Target, the bacterial medium/long-chain acyl-CoA thioesterase YigI: MTTIAERITASFNKQGLMTTLGAELSHVADGEVQITLPSSPHLSQQHGYLHAGAITSIVDSACGYAALTKAPDGFEVVTAEFKINLMRPALGKAFIAIGKVQNAGRLLTVCTGEVHALNDDGTPGKPIALIQATIVNIRQDG

Starting minibinder, 70 residues: SNLSPAELALRDRSQERLDEVGEEFEDKPFTPREMRIVRKLARAYFDGDYARTLRYVDRLLNGEDDDDDQ

A model of the two together, with the target as the first chain:
């Protein structure tokens, strides 16, 4: 009787990496998940921009959770392959990762994702990263 | 995307065969050997190498070992 949104929220809250980053789950819909990340000095690279690892982590998770919205009950997902293009420096006070399902098969789900710095008014700026991910549905052990 | 008719046919066959894998393994987890094959087929599919994708699907469904390459 647990909704998919409740399952994803519980999984997100248990993910130690998202806690370490200070990331927040900001939207869950069928085939789409968004994760928001406030910037922090502890997440910077050597020039003060947000580290690419933090950007990659939130959009990989957004894609995985988006794929999980399409998976049957009793399944989990694992990312098999992704490619990310880091197109712009991560400048801003907060960032949003948007993961979307492009094609959901029985075994493989293909997702795309984007990361944007948020403008002062909360709207997304130009995309700073693009990802494509191939995600595998796996049967969860009992 | 600008796939040739032959490439489109291979993609469509790959998608059909991947669904057959999903059905075959719906009620059982992959063994570690099977999961290695699944990761290879997922990468081949990601790369658009549909011929290789189909070969990995055949190995998985026929129960053959994956010790021929990496």

The site combined YigI strand residues, including Glu81, Leu108, Thr134, Val136 and Ile138, with a loop carrying Arg106 and Leu107. The binder's first helix lay against that loop, and its second lay on the strands. All structures and binding effects described here were computed, not measured.

## Design 1: K28R/F46R

K28R/F46R improved predicted binding. In binder helix 2, Phe46 had rested against target Glu81, Phe82, Lys83, Gln132 and Thr134. Arg46 kept only Glu81 but formed a salt bridge with it, while binder Ala42 settled onto target Thr134. Binder loop residue 28 just grazed target Arg139 either way. Charge pairing seemed the likelier explanation, though neither swap was tested alone. This became the parent sequence.

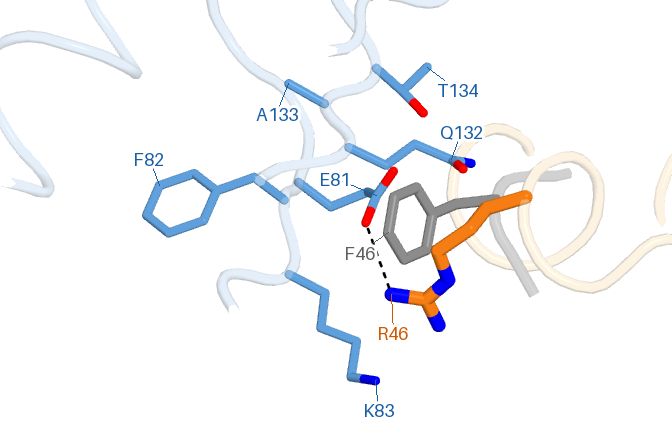
F46R near target Glu81, Lys83 and Thr134, with the old side chain gray, the new one orange and target residues blue. Throughout, dashed lines are the polar contacts of just the one model drawn; the text follows the consensus of the predictions, so the two can differ.

## Design 2: L41M/R59A

With L41M/R59A included, the binder was predicted to track the parent sequence closely. Binder residue 41, in helix 2, only brushed target Leu107 as either leucine or methionine, and residue 59, in helix 3, had no lasting contact. Binder Arg39 gained a hydrogen bond to the backbone of target Ala80, without evident benefit. Neither swap was kept.

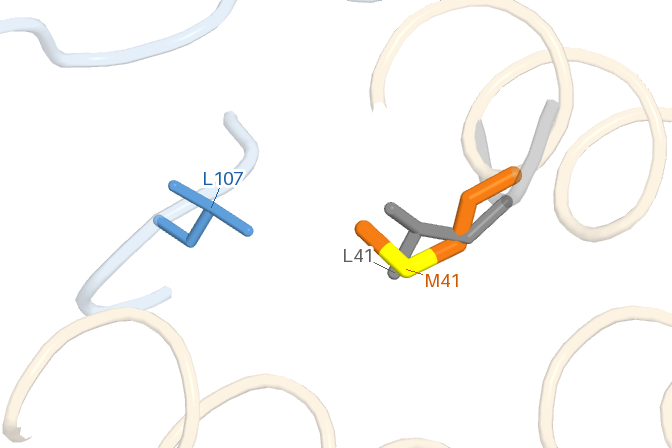
L41M beside target Leu107.

## Design 3: E26W/V38L

Variant E26W/V38L showed a large loss in computed affinity. Binder loop residue Glu26 had leaned on target Phe75 and paired with target Arg106, while Val38 in helix 2 sat against target Val136. The variant could not be placed reliably, so its contacts were unknown. A longer leucine may have crowded the strand, or the lost charge may have mattered. Both swaps were dropped.

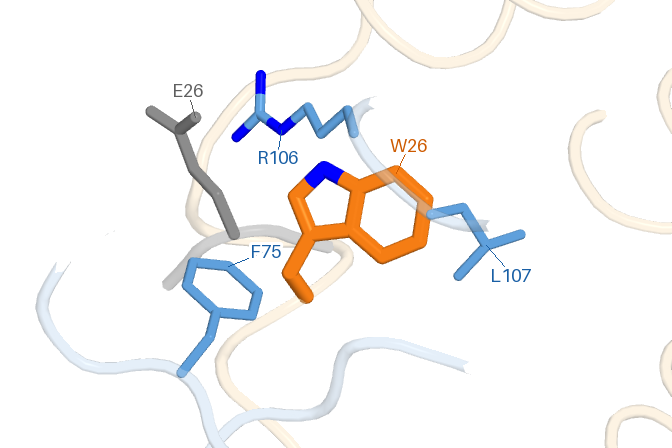
E26W with target Phe75, Arg106 and Leu107.

## Design 4: R28I

With R28I present, the binder's modelled hold loosened sharply. Arg28 in the binder loop had only skimmed target Arg139, and no dependable bound structure emerged, so contacts did not explain the loss. Perhaps a hydrophobic, beta-branched residue suited this part of the loop poorly. Arg28 stayed.

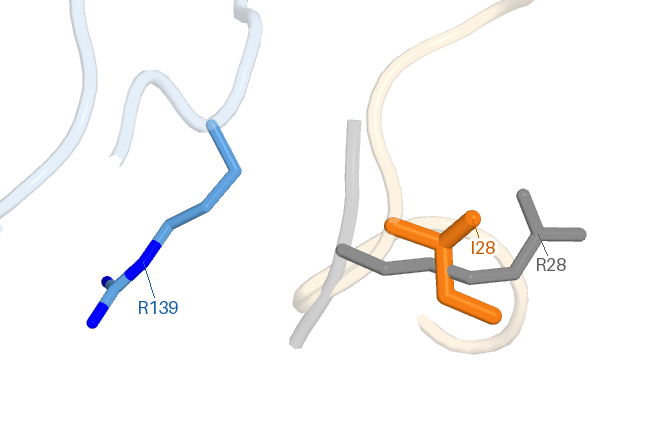
R28I beside target Arg139.

## Design 5: M35I/R46K

M35I/R46K seemed to hurt predicted binding badly. In binder helix 2, Met35 had covered target Val136, and Arg46 had made the salt bridge to target Glu81. The variant's position on YigI was uncertain. Isoleucine is less flexible than methionine, and lysine keeps arginine's charge without its broad hydrogen-bonding group, so either could have spoiled the fit. Neither was retained.

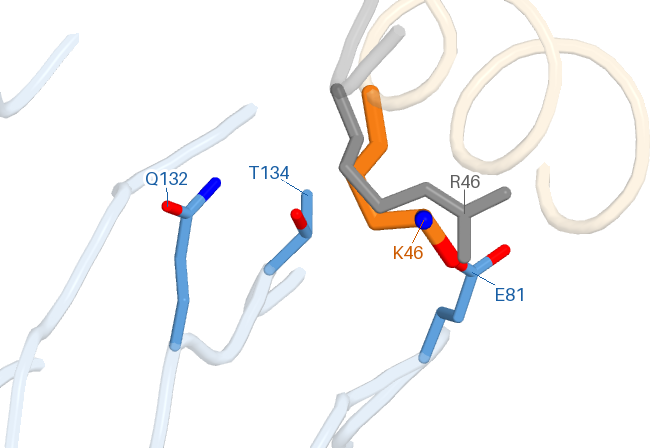
R46K with target Glu81, Gln132 and Thr134.

## Design 6: P29Y/Y45V

Next to the parent sequence, P29Y/Y45V was predicted to bind far worse. Binder loop residue Pro29 had lightly touched target Arg139, and Tyr45 in helix 2 had lain against target Leu108. With no trustworthy complex, an altered loop could not be distinguished from the cost of valine, a poor helix former. The pair was discarded.

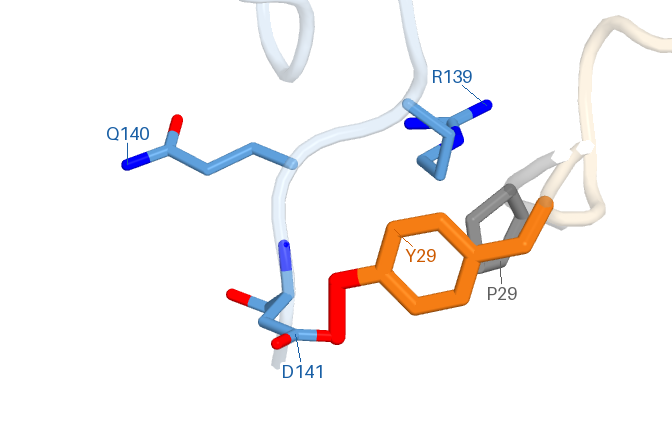
P29Y near target Arg139, Gln140 and Asp141.

## Design 7: R39A

R39A greatly weakened predicted binding. Arg39 in binder helix 2 had made only marginal contact with target Ala80, yet the alanine variant found no convincing placement. The backbone hydrogen bond seen in design 2 suggested a reason: arginine can reach and donate to a strand's carbonyl groups, which alanine's methyl cannot. Arg39 was kept.

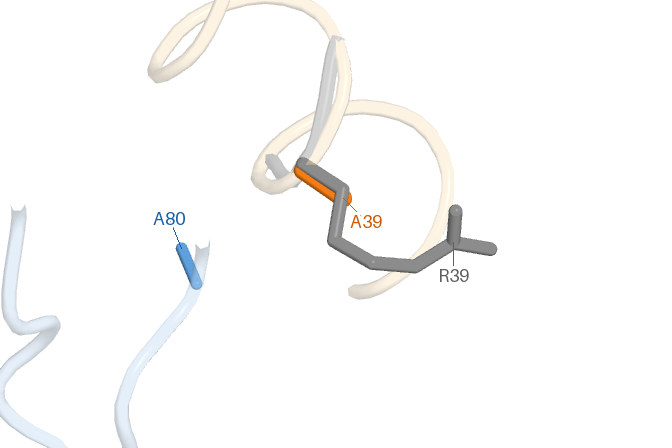
R39A beside target Ala80.

## Design 8: E23Y/M35I

As long as it carried E23Y/M35I, the binder was expected to fall far short of the parent sequence. Glu23 in binder helix 1 had lain along the positively charged target Arg106, and binder Met35 against target Val136. The new contacts could not be assigned. A second large loss involving M35I cast suspicion on that swap without isolating it. Neither swap went forward.

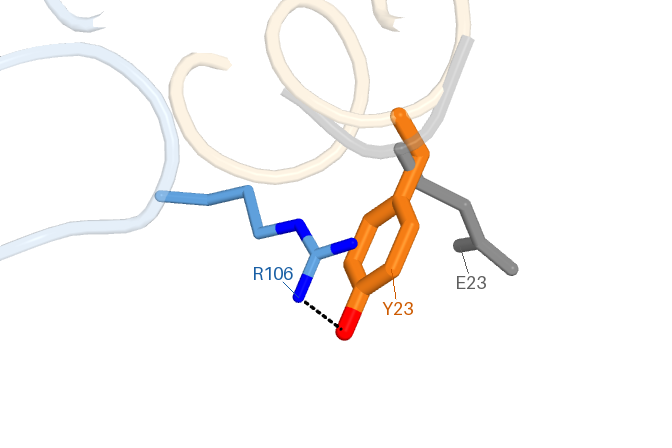
E23Y beside target Arg106.

## Design 9: L41F/A42S

Variant L41F/A42S suffered a steep drop in computed affinity. In binder helix 2, Leu41 had grazed target Leu107 and Ala42 had nestled against target Thr134. No reliable binding arrangement remained. The ring may have been too bulky, or serine too polar for a close-packed spot. The parent sequence stood.

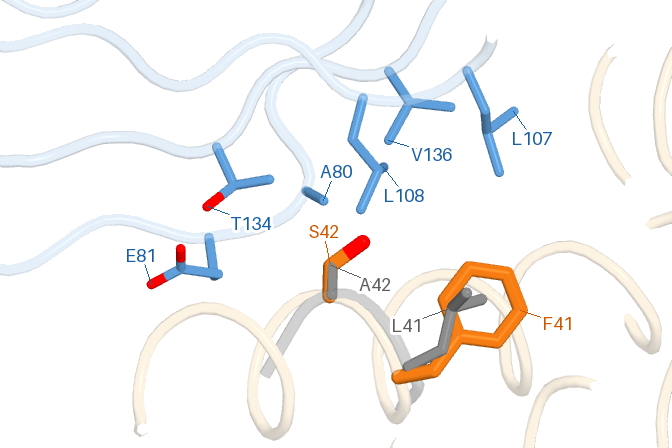
L41F and A42S among target Leu107, Leu108, Thr134 and Val136.

## Design 10: F30P/Y45N

With F30P/Y45N in place, the binder's predicted grip tightened. In the binder loop, Phe30 had contacted target Leu107 and Ile138, whereas Pro30 kept only Ile138. In helix 2, Asn45 scarcely reached target Leu108, where tyrosine had rested.

Elsewhere, the backbone of binder Asp27 gained a hydrogen bond to target Arg139 and binder Arg39 closed onto target Ala80, while binder Asp19 lost its bond to the backbone of target Arg106. Since both swapped positions lost contact, proline may have helped by shaping the loop, though its effect was not isolated. This became the parent sequence.

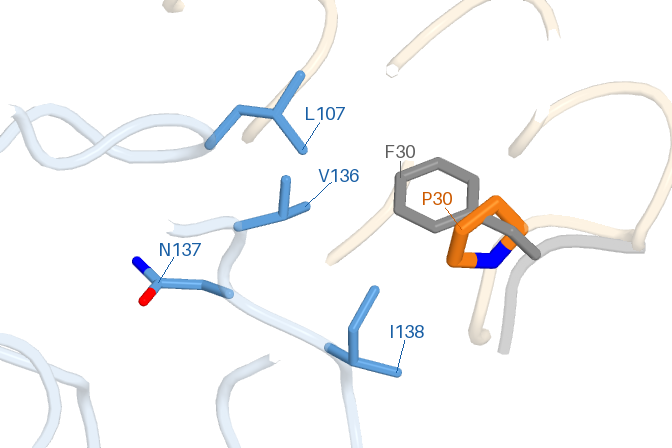
F30P with target Leu107, Val136 and Ile138.

## Design 11: L18I

L18I appeared to help modelled binding. In binder helix 1, Leu18 had met target Leu108, whereas Ile18 engaged both Leu107 and Leu108. Binder Asp19 regained its hydrogen bond to the backbone of target Arg106, and binder Asp27 lost its bond to target Arg139. Moving the side chain's branch point probably fitted the hydrophobic pair better. The swap joined the parent sequence.

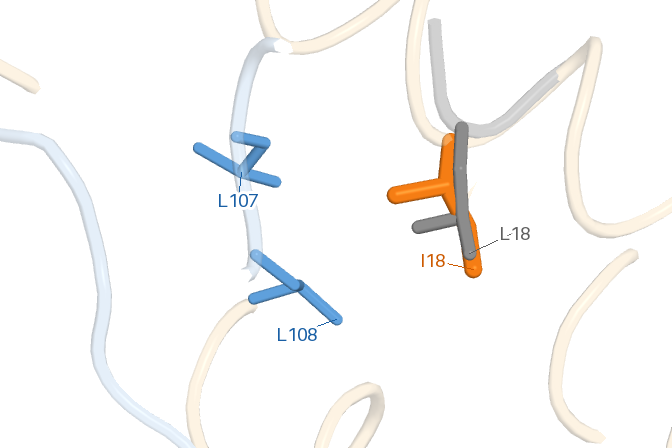
L18I against target Leu107 and Leu108.

## Design 12: E26W/A42T

Compared with the parent sequence, E26W/A42T was predicted to bind worse. Binder Trp26 kept the contact with target Phe75 and a backbone hydrogen bond to target Arg139, and added target Pro72, but gave up the salt bridge to target Arg106. Binder Thr42 touched target Ala80 and Leu108 as well as Thr134. Those extra contacts might have reflected crowding, although either swap could have been responsible. Both were rejected.

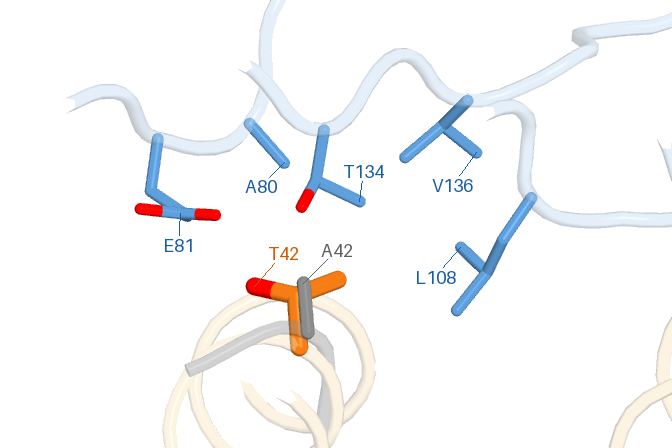
A42T among target Ala80, Leu108 and Thr134.

## Design 13: E26A/R43M

E26A/R43M had essentially no effect on predicted binding. Binder Ala26 lost the salt bridge to target Arg106 and only brushed target Phe75 and Arg139. In binder helix 2, Met43 lay against target Glu81 as arginine had. Unless the swaps offset each other, neither charge was essential, which suggested that added bulk explained designs 3 and 12 better than lost charge did. The parent sequence was unchanged.

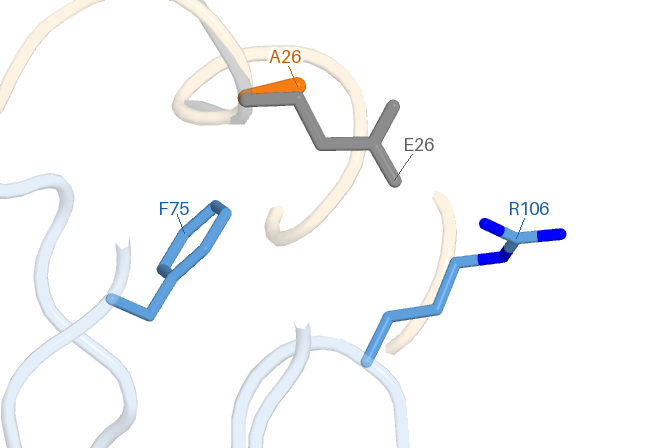
E26A with target Phe75 and Arg106.

## Design 14: P29L

With P29L included, the binder was expected to roughly match the parent sequence. Binder Pro29 had skimmed target Ile138, Arg139 and Asp141, and leucine made fuller contact with the last two. Hydrophobic packing against charged residues probably offered little. The swap was not adopted.

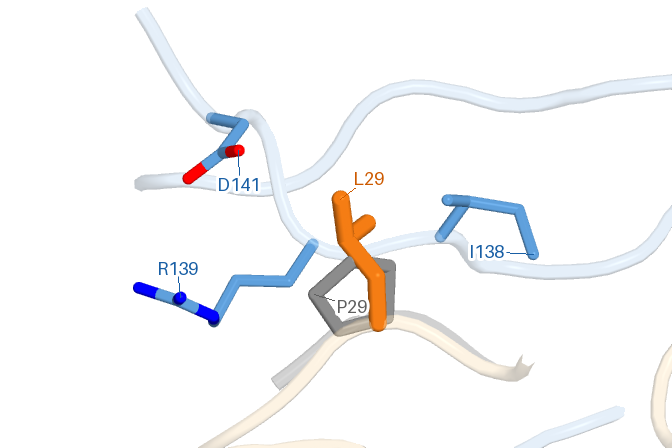
P29L near target Ile138, Arg139 and Asp141.

## Design 15: L8K/N45F

Variant L8K/N45F showed no real change in computed affinity. Binder residue 8, in helix 1, had no consistent target contact before or after. Binder Phe45 lost asparagine's faint touch on target Leu108, while binder Val38 picked up target Leu107. Both swapped positions appeared peripheral in this background, and neither swap was kept.

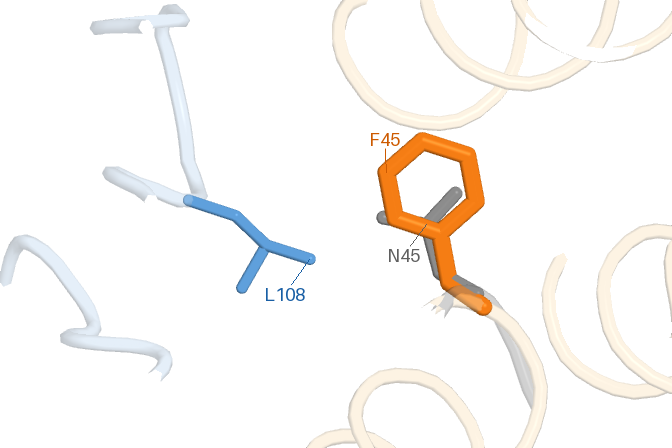
N45F and target Leu108.

## Design 16: D27Y

Once D27Y was present, the binder's predicted hold loosened drastically. Asp27 in the binder loop had made only glancing contact with target Arg139, and the variant had no credible bound arrangement, so contacts left the loss unexplained. Aspartate may have supported a loop shape that tyrosine did not. The swap was dropped.

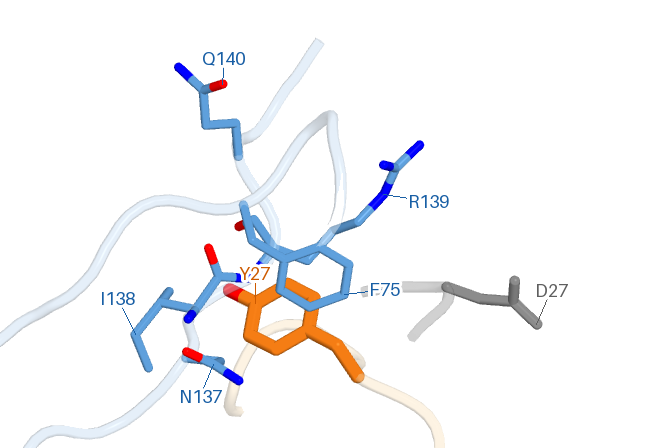
D27Y laid onto the parent sequence's pose, near target Phe75, Ile138 and Arg139.

## What the predictions favored

The best overall was design 11, carrying L18I/K28R/F30P/Y45N/F46R: SNLSPAELALRDRSQERIDEVGEEFEDRPPTPREMRIVRKLARANRDGDYARTLRYVDRLLNGEDDDDDQ

It was predicted to bind far better than the starting minibinder, with a confidently modelled interface.

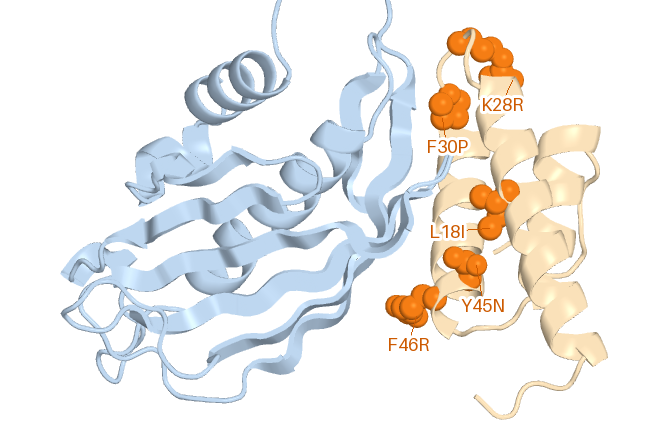
The final complex, with the target pale blue, the binder pale orange and side chains that differ from the start as orange spheres.

The predictions favored a closely fitted hydrophobic center. Binder Ile18, Val21 and Leu41 covered the target's Leu107 and Leu108 patch, binder Pro30, Met35 and Val38 covered target Val136 and Ile138, and the small binder Ala42 sat against target Thr134.

Around that center, they favored well-placed polar groups: binder Arg39 bonding to the backbone of target Thr79 and Ala80, binder Arg46 pairing with target Glu81, and binder Asp19 and Glu23 meeting target Arg106. Binder positions 8, 26, 29, 43, 45 and 59 each tolerated at least one alternative.

The clearest things to avoid were trimming binder Arg39 to alanine and placing tyrosine at loop position 27 or isoleucine at 28, despite the slight contacts there. Paired swaps also argued, less firmly, against isoleucine at binder position 35 and extra bulk at 26, 38 or 42. Shape and loop conformation seemed to matter more to predicted affinity than simply touching more of YigI.